The target is a CHC2 zinc finger domain-containing protein from Bacteroidaceae.

Target sequence: MNIETAKQINLADYLHSLGYSPVKQQGINLWYKSPLREETEASFKVNTERNQWYDFGLGKGGGIIELAAHLYATDHVPYLLERIAEQTPHVHPVSFFYGTHALPISIC

Starting nanobody, numbered sequentially along the chain: EVQLVESGGGLVQAGGSLRLSCVASGIIISNDVLAWYRQPPGNERDWVATIDGGDTNYADSVKGRFTVSRDNAKNTLYLQMNSLEPEDTATYYCWDDENHIWGQGTLVTVSS

Folding the sequences together gives this model.
């Protein structure tokens, strides 16, 4: 999977594959309890037209690669692309065997 | 020139109320996701509230006391602040998420 293919993946579908569901919807925006921090209020927004997110509590935002970077606590793009590909099988990710890494270690 | 200008700050006694305004010029904010932030003296800027159409969200520290609203005809965002506490003392900023623009801030001081 390359960066351009990853950017076409729907953010809401990606979040759902990770176990996150929106708590509210307003027009094109889906609102979540942030997957990046503990909170009781929905301050994390997905814009479904731009396919971009913003976390108002953190003051951070971006696309799927930036979201994965926060989730896995790394800026290593090839690693992030593999993790995204494993979670989005309907995009037909190219499977490469880079070793025995099955789950993100840095999240634990 | 595109800008957001906050107003309505000032000195108020604890338990009092203030209404802040954020007037946009050079852009139309009616369909934008907008937010209020505040920066207490010597601290980082904290999120206060968001508005997205008719949907609003609040930080736990202000929930039930503050109300965010907008008047699209006036191109203006509001923050109604009730039951003010000394901990609410801060410079308040509005934020337009679509255009990535901050206002210049308005100071609110809540005295005991």
């Amino acid at each position: 999977m390359n960066i351009e293919t990853a950017k076409q993946i729907n953010l809401a579908d990606y979040l759902h594959s990770l176990g996150y569901s929106p708590v509210k919807q307003q027009g094109i925006n889906l609102w979540y309890k942030s997957p990046l921090r503990e909170e009781t209020e929905a301050s994390f927004k997905v814009n479904t037209e731009r396919n971009q997110w913003y976390d108002f509590g953190l003051g951070k935002g971006g696309g799927i690669i930036e979201l994965a970077a926060h989730l896995y606590a790394t800026d290593h793009v090839p690693y992030l692309l593999e993790r995204i590909a494993e979670q989005t099988p309907h995009v037909h990710p190219v499977s490469f065997f880079y070793g025995t890494h099955a789950l993100p270690i840095s999240i634990c | 020139e595109v800008q957001l200008v906050e107003s309505g700050g000032g000195l108020v006694q604890a338990g009092g109320s203030l209404r802040l305004s954020c007037v946009a010029s050079g852009i139309i904010i009616s369909n934008d996701v907008l937010a209020w932030y505040r920066q207490p003296p010597g601290n980082e800027r904290d999120w206060v509230a968001t508005i997205d159409g008719g949907d609003t969200n609040y930080a736990d520290s202000v929930k039930g006391r503050f109300t965010v609203s907008r008047d699209n005809a006036k191109n203006t965002l509001y923050l109604q602040m009730n039951s003010l506490e000394p901990e609410d003392t801060a410079t308040y900023y509005c934020w337009d998420d679509e255009n990535h623009i901050w206002g210049q801030g308005t100071l609110v001081t809540v005295s005991s």

All structures and effects described here are computed, each outcome coming from a comparison of predicted interfaces rather than from measurement.

The V33Y mutation, in CDR1 of the nanobody, is expected to reduce affinity sharply. Val33 rests against the target's Trp31 and Phe56, whereas the mutant cannot be placed on the target with confidence. A tyrosine ring is probably too bulky for the space beside these aromatic residues, and the starting design remains the current lead.

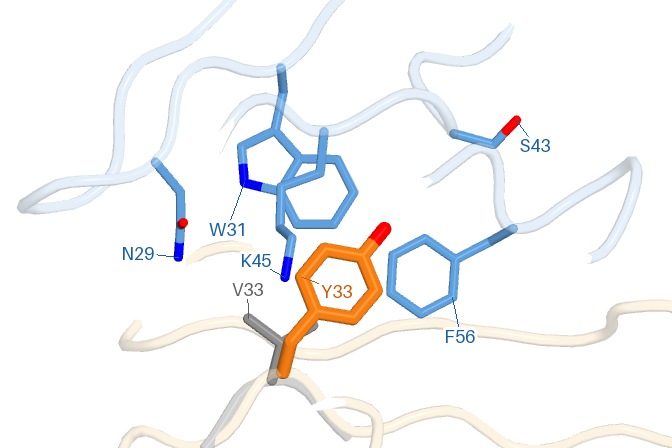
V33Y laid onto the earlier design's pose near target Trp31 and Phe56, with the old side chain gray, the new one orange and target residues blue. Each close-up shows one of several predicted models, with close polar atoms joined by dashes; the text counts only contacts that most of the models share.

In CDR3, D97I is also expected to reduce affinity greatly. Asp97 forms a salt bridge with target Lys45 and touches Phe56; with isoleucine, no reliable binding mode emerges. The branched aliphatic side chain may give up the charge pairing without offering a suitable contact in exchange.

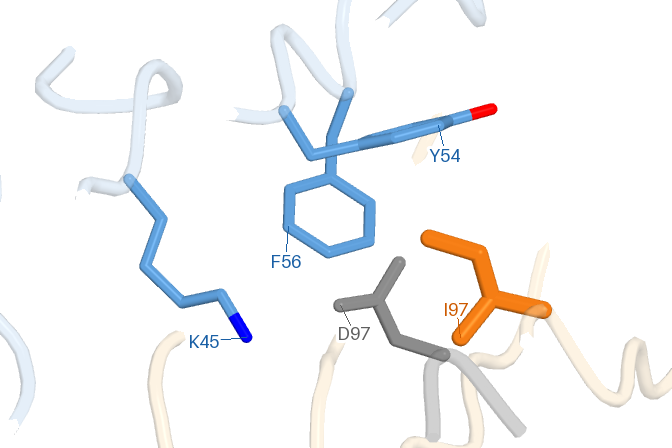
D97I with target Lys45, Tyr54 and Phe56.

A large reduction in affinity is expected from D52E, in CDR2. Asp52 lies against the target's Gln26 and Trp31 and hydrogen-bonds to Asn29 and Trp31. Glutamate keeps the charge, yet the modelled complex becomes uncertain, suggesting that these bonds need the carboxylate held at precisely the reach of aspartate.

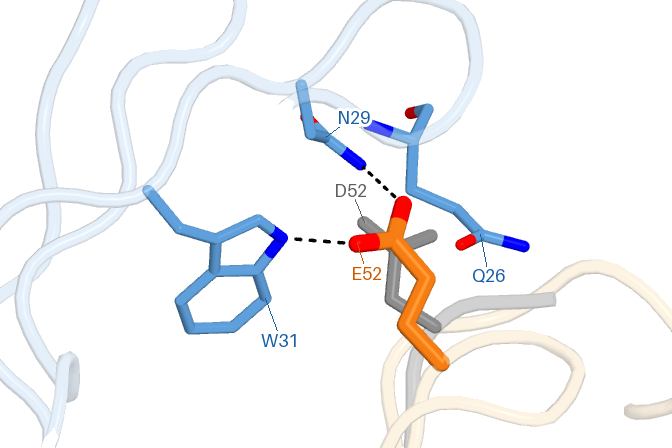
D52E with target Gln26, Asn29 and Trp31.

N57M, further along CDR2, is expected to enhance affinity. Asn57 hydrogen-bonds to target Lys24 and to the backbone of Ala42. Methionine gives up those bonds but keeps contact with Ala42 and reaches Trp31. Covering the indole with a flexible, nonpolar side chain appears to be worth more than polar bonds that water could also supply. This mutant becomes the current lead.

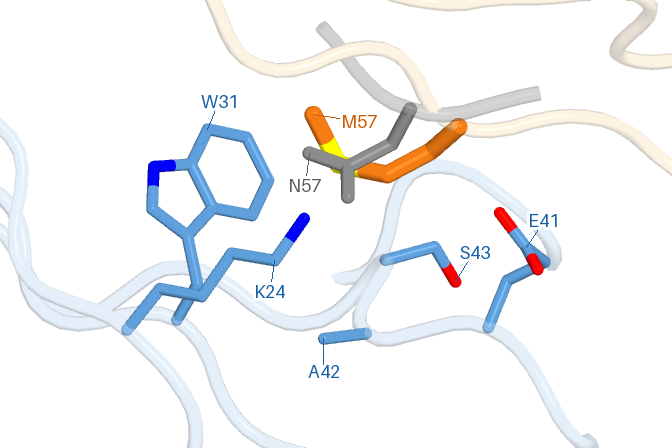
N57M with target Lys24, Trp31, Ala42 and Ser43.

On that background, D55Y in CDR2 is expected to enhance affinity further. In the current lead, Asp55 forms a salt bridge with target Lys24. Tyrosine loses the charge pairing, but lies against both Lys24 and Trp31, probably using the hydrocarbon stem of the lysine as a nonpolar surface. The mutation is carried forward.

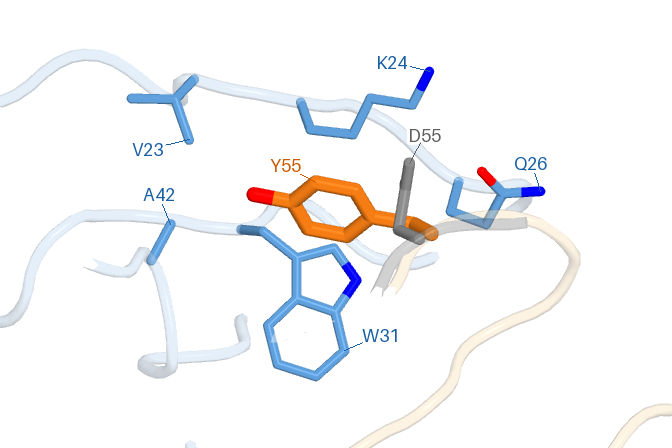
D55Y with target Lys24, Gln26 and Trp31.

The CDR1 mutation S30R is expected to leave affinity essentially unchanged. Neither serine nor arginine makes a lasting contact with the target, so the added charge has no evident partner. Ser30 is retained.

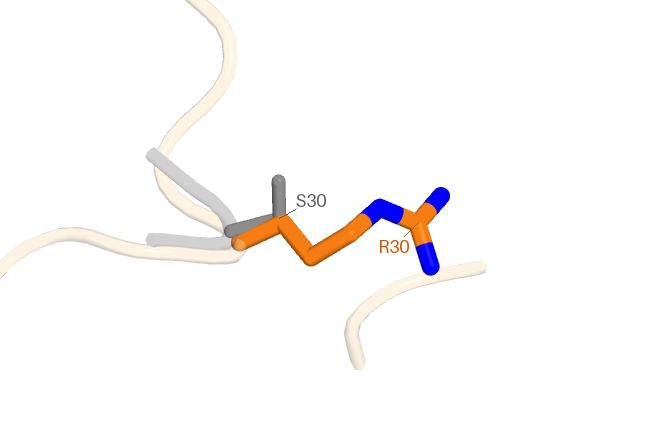
S30R, with no target residue close enough to be drawn.

For Y58K, in CDR2, the expected affinity is about that of the current lead. Both residues hydrogen-bond to target Glu41 through their own backbone, which does not require a particular side chain. Elsewhere, the nanobody's Met57 gains contact with target Ser43 and its Lys63 bonds to Thr40, while its Tyr37 loses a hydrogen bond to the backbone of Phe56. These changes may cancel, and the mutation is not adopted here.

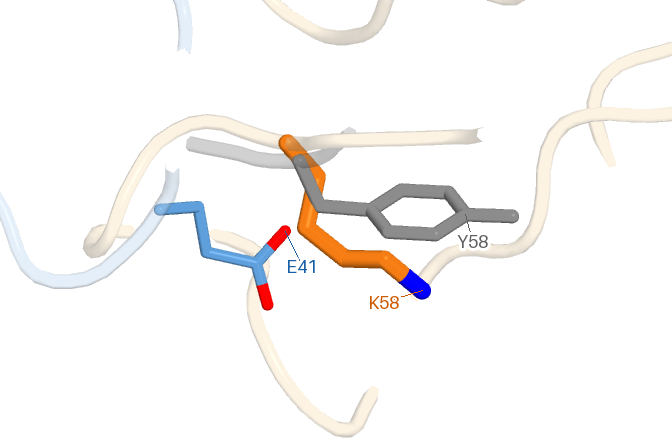
Y58K with target Glu41.

D97Y is expected to enhance affinity. The salt bridge to target Lys45 disappears, but tyrosine settles against Lys45, Tyr54 and Phe56. The lost charge alone therefore cannot explain the earlier isoleucine result: a long, flat ring seems able to span this patch in a way that a short, branched side chain cannot. The current lead is now D55Y/N57M/D97Y.

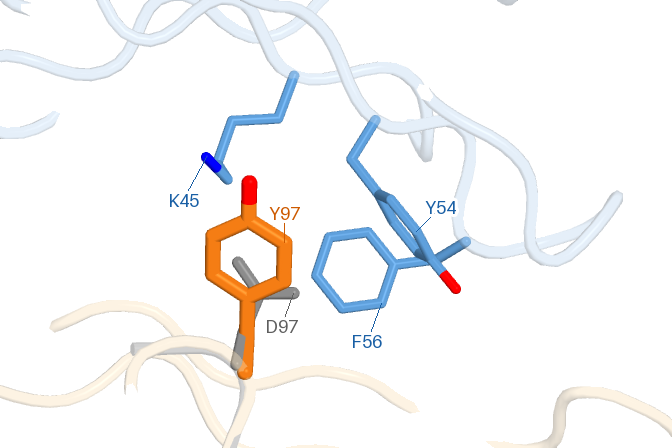
D97Y with target Lys45, Tyr54 and Phe56.

Introduced again with Tyr97 in place, Y58K is expected to enhance affinity. The backbone bond to target Glu41 persists, and the nanobody's Met57 and Lys63 again gain their contacts with Ser43 and Thr40, this time without loss of the Tyr37 bond. Lysine itself makes no new contact, so the benefit is probably indirect and dependent on background. It joins the current lead.

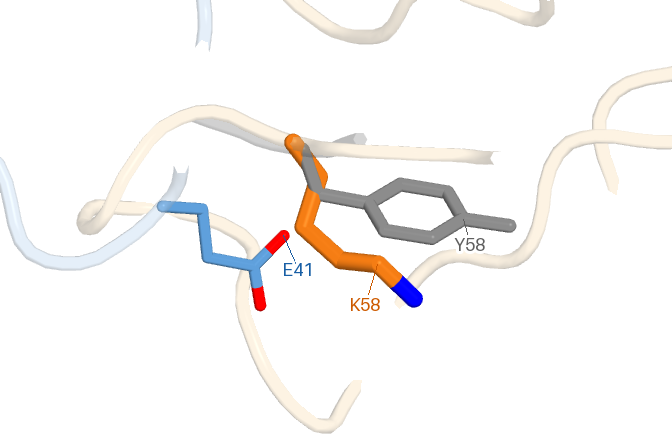
Y58K in the Tyr97 background, with target Glu41.

W95F, in CDR3, is expected to reduce affinity substantially. Trp95 lies against the target's Tyr54 and Phe56, whereas phenylalanine only grazes Tyr54 and no longer reaches Phe56. Aromatic character alone seems insufficient, with the larger indole needed to meet both rings.

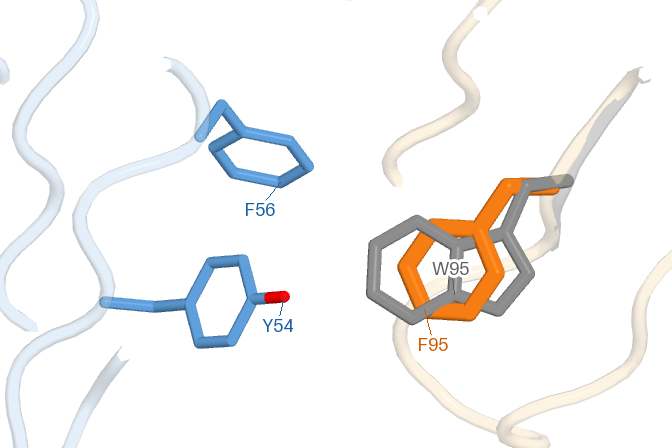
W95F with target Tyr54 and Phe56.

The reversion Y55D is expected to reduce affinity. Aspartate still touches target Lys24 but loses Trp31, and the nanobody's Met57 loses Ser43. Its Thr50 gains contact with Trp31 and its Thr56 makes a backbone hydrogen bond to Lys24, but these apparently do not make up for the missing ring. Tyr55 stays.

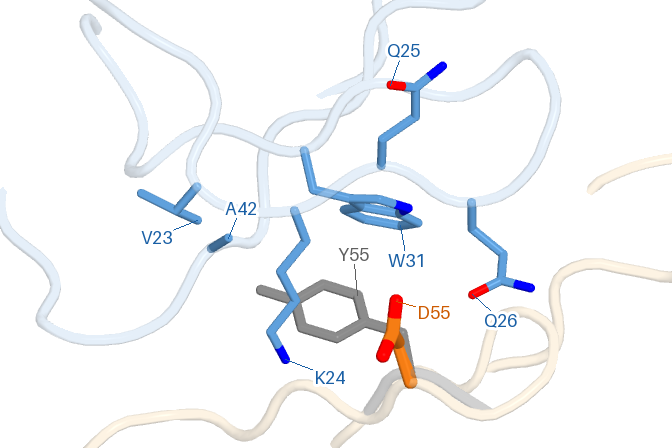
Y55D with target Lys24, Gln26 and Trp31.

With Y55F, little change in affinity is expected. Phenylalanine meets target Lys24 and Trp31 just as tyrosine does. Read alongside the aspartate mutant, this suggests that the ring supplies the benefit and the hydroxyl is dispensable. The current lead keeps tyrosine.

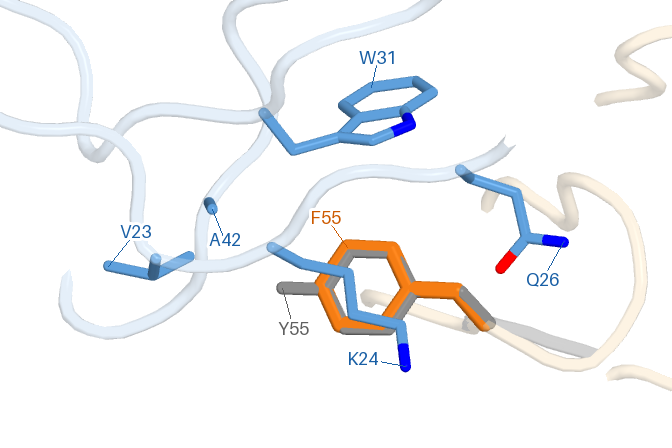
Y55F with target Lys24, Gln26 and Trp31.

A35G, at the end of CDR1, is expected to reduce affinity severely. The methyl group of Ala35 touches target Phe56, while glycine has no stable contact with the target. The deletion probably leaves a gap beside the ring, and the greater flexibility of glycine may also loosen the local backbone.

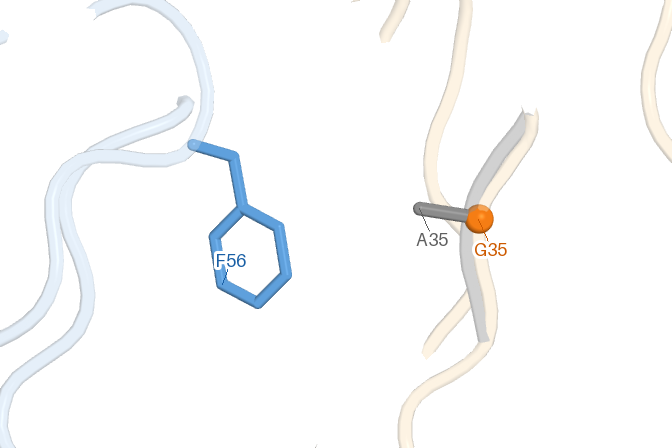
A35G with target Phe56.

Affinity is expected to be greatly reduced by D52G. Glycine removes the side chain that hydrogen-bonds to target Asn29 and Trp31, and the mutant has no dependable predicted placement. Since lengthening the side chain is also costly, this site appears to require both the polar group and its exact position.

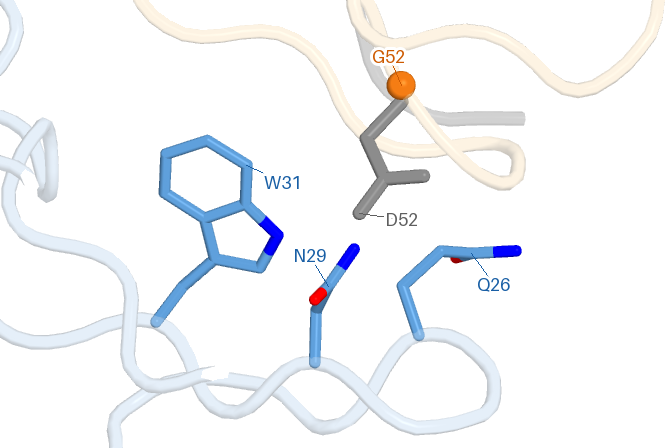
D52G laid onto the earlier design's pose, with target Gln26, Asn29 and Trp31.

The CDR2 mutation T56E is expected to reduce affinity. Threonine and glutamate both only brush target Glu41, but in the mutant the nanobody's Met57 loses Ser43 and its Lys63 loses the hydrogen bond to Thr40. Repulsion from Glu41 might shift this edge of the interface, although so faint a contact leaves the cause uncertain. Thr56 is kept.

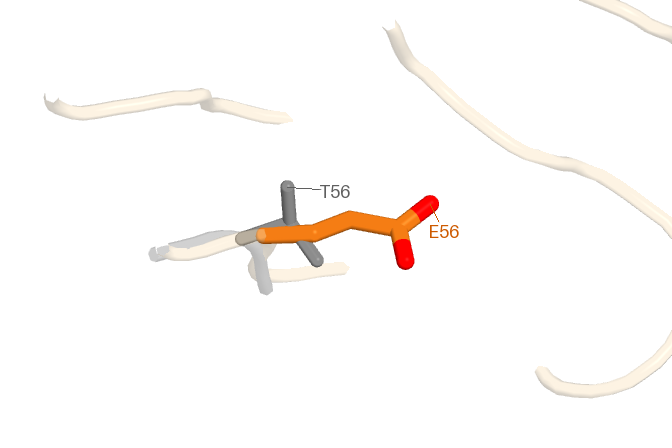
T56E, with no target residue close enough to be drawn.

A35F is expected to cause a large reduction in affinity. Where Ala35 fits against target Phe56, introducing a phenyl ring leaves the complex without a trustworthy predicted arrangement, probably through crowding. Together with the glycine mutant, this points to a space suited to little more or less than a methyl group.

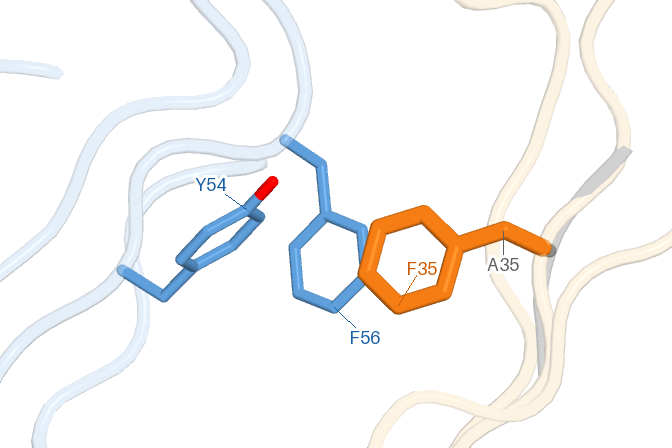
A35F laid onto the earlier design's pose, with target Tyr54 and Phe56.

The best design overall is D55Y/N57M/Y58K/D97Y. Its interface is predicted with confidence, and its expected affinity is greatly enhanced over that of the starting nanobody.

Final sequence: EVQLVESGGGLVQAGGSLRLSCVASGIIISNDVLAWYRQPPGNERDWVATIDGGYTMKADSVKGRFTVSRDNAKNTLYLQMNSLEPEDTATYYCWDYENHIWGQGTLVTVSS

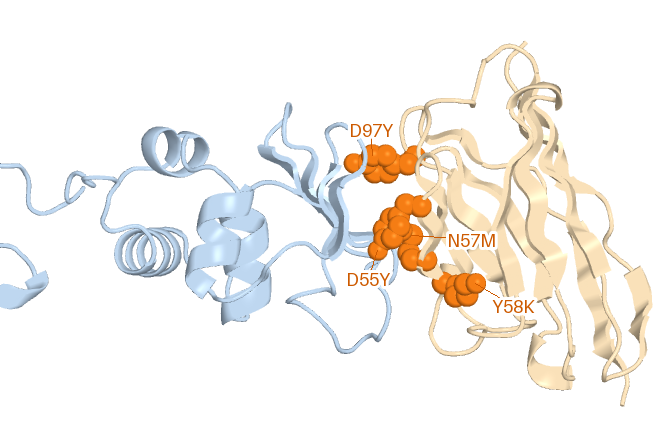
The whole final complex, with the target pale blue, the nanobody pale orange and the side chains that differ from the start shown as orange spheres.

The predictions favor a binder that closely covers the target's Phe56 and Trp31. Around Phe56, the nanobody uses small side chains at Val33 and Ala35, the full indole of Trp95, and Tyr97, which extends across target Tyr54 and Lys45. Its Trp47 and Thr50 and the backbone-directed hydrogen bond of Tyr37 complete this site, although these positions are not varied. Around target Trp31, the preferred residues are aspartate at binder position 52 for hydrogen bonding, tyrosine or phenylalanine at 55 and methionine at 57. Along the target's Thr40 and Glu41, the nanobody's Asp60, Lys63 and the backbone of residue 58 supply polar contacts, with lysine at 58 favored only once Tyr97 is present.

The same predictions argue against bulky rings at binder positions 33 and 35, glycine at 35 or 52, a smaller ring at 95, isoleucine at 97 and glutamate at 52 or 56. Beside the target's Lys24 and Lys45, they prefer an aromatic ring that also reaches a neighbouring aromatic residue to an aspartate that pairs with the charge.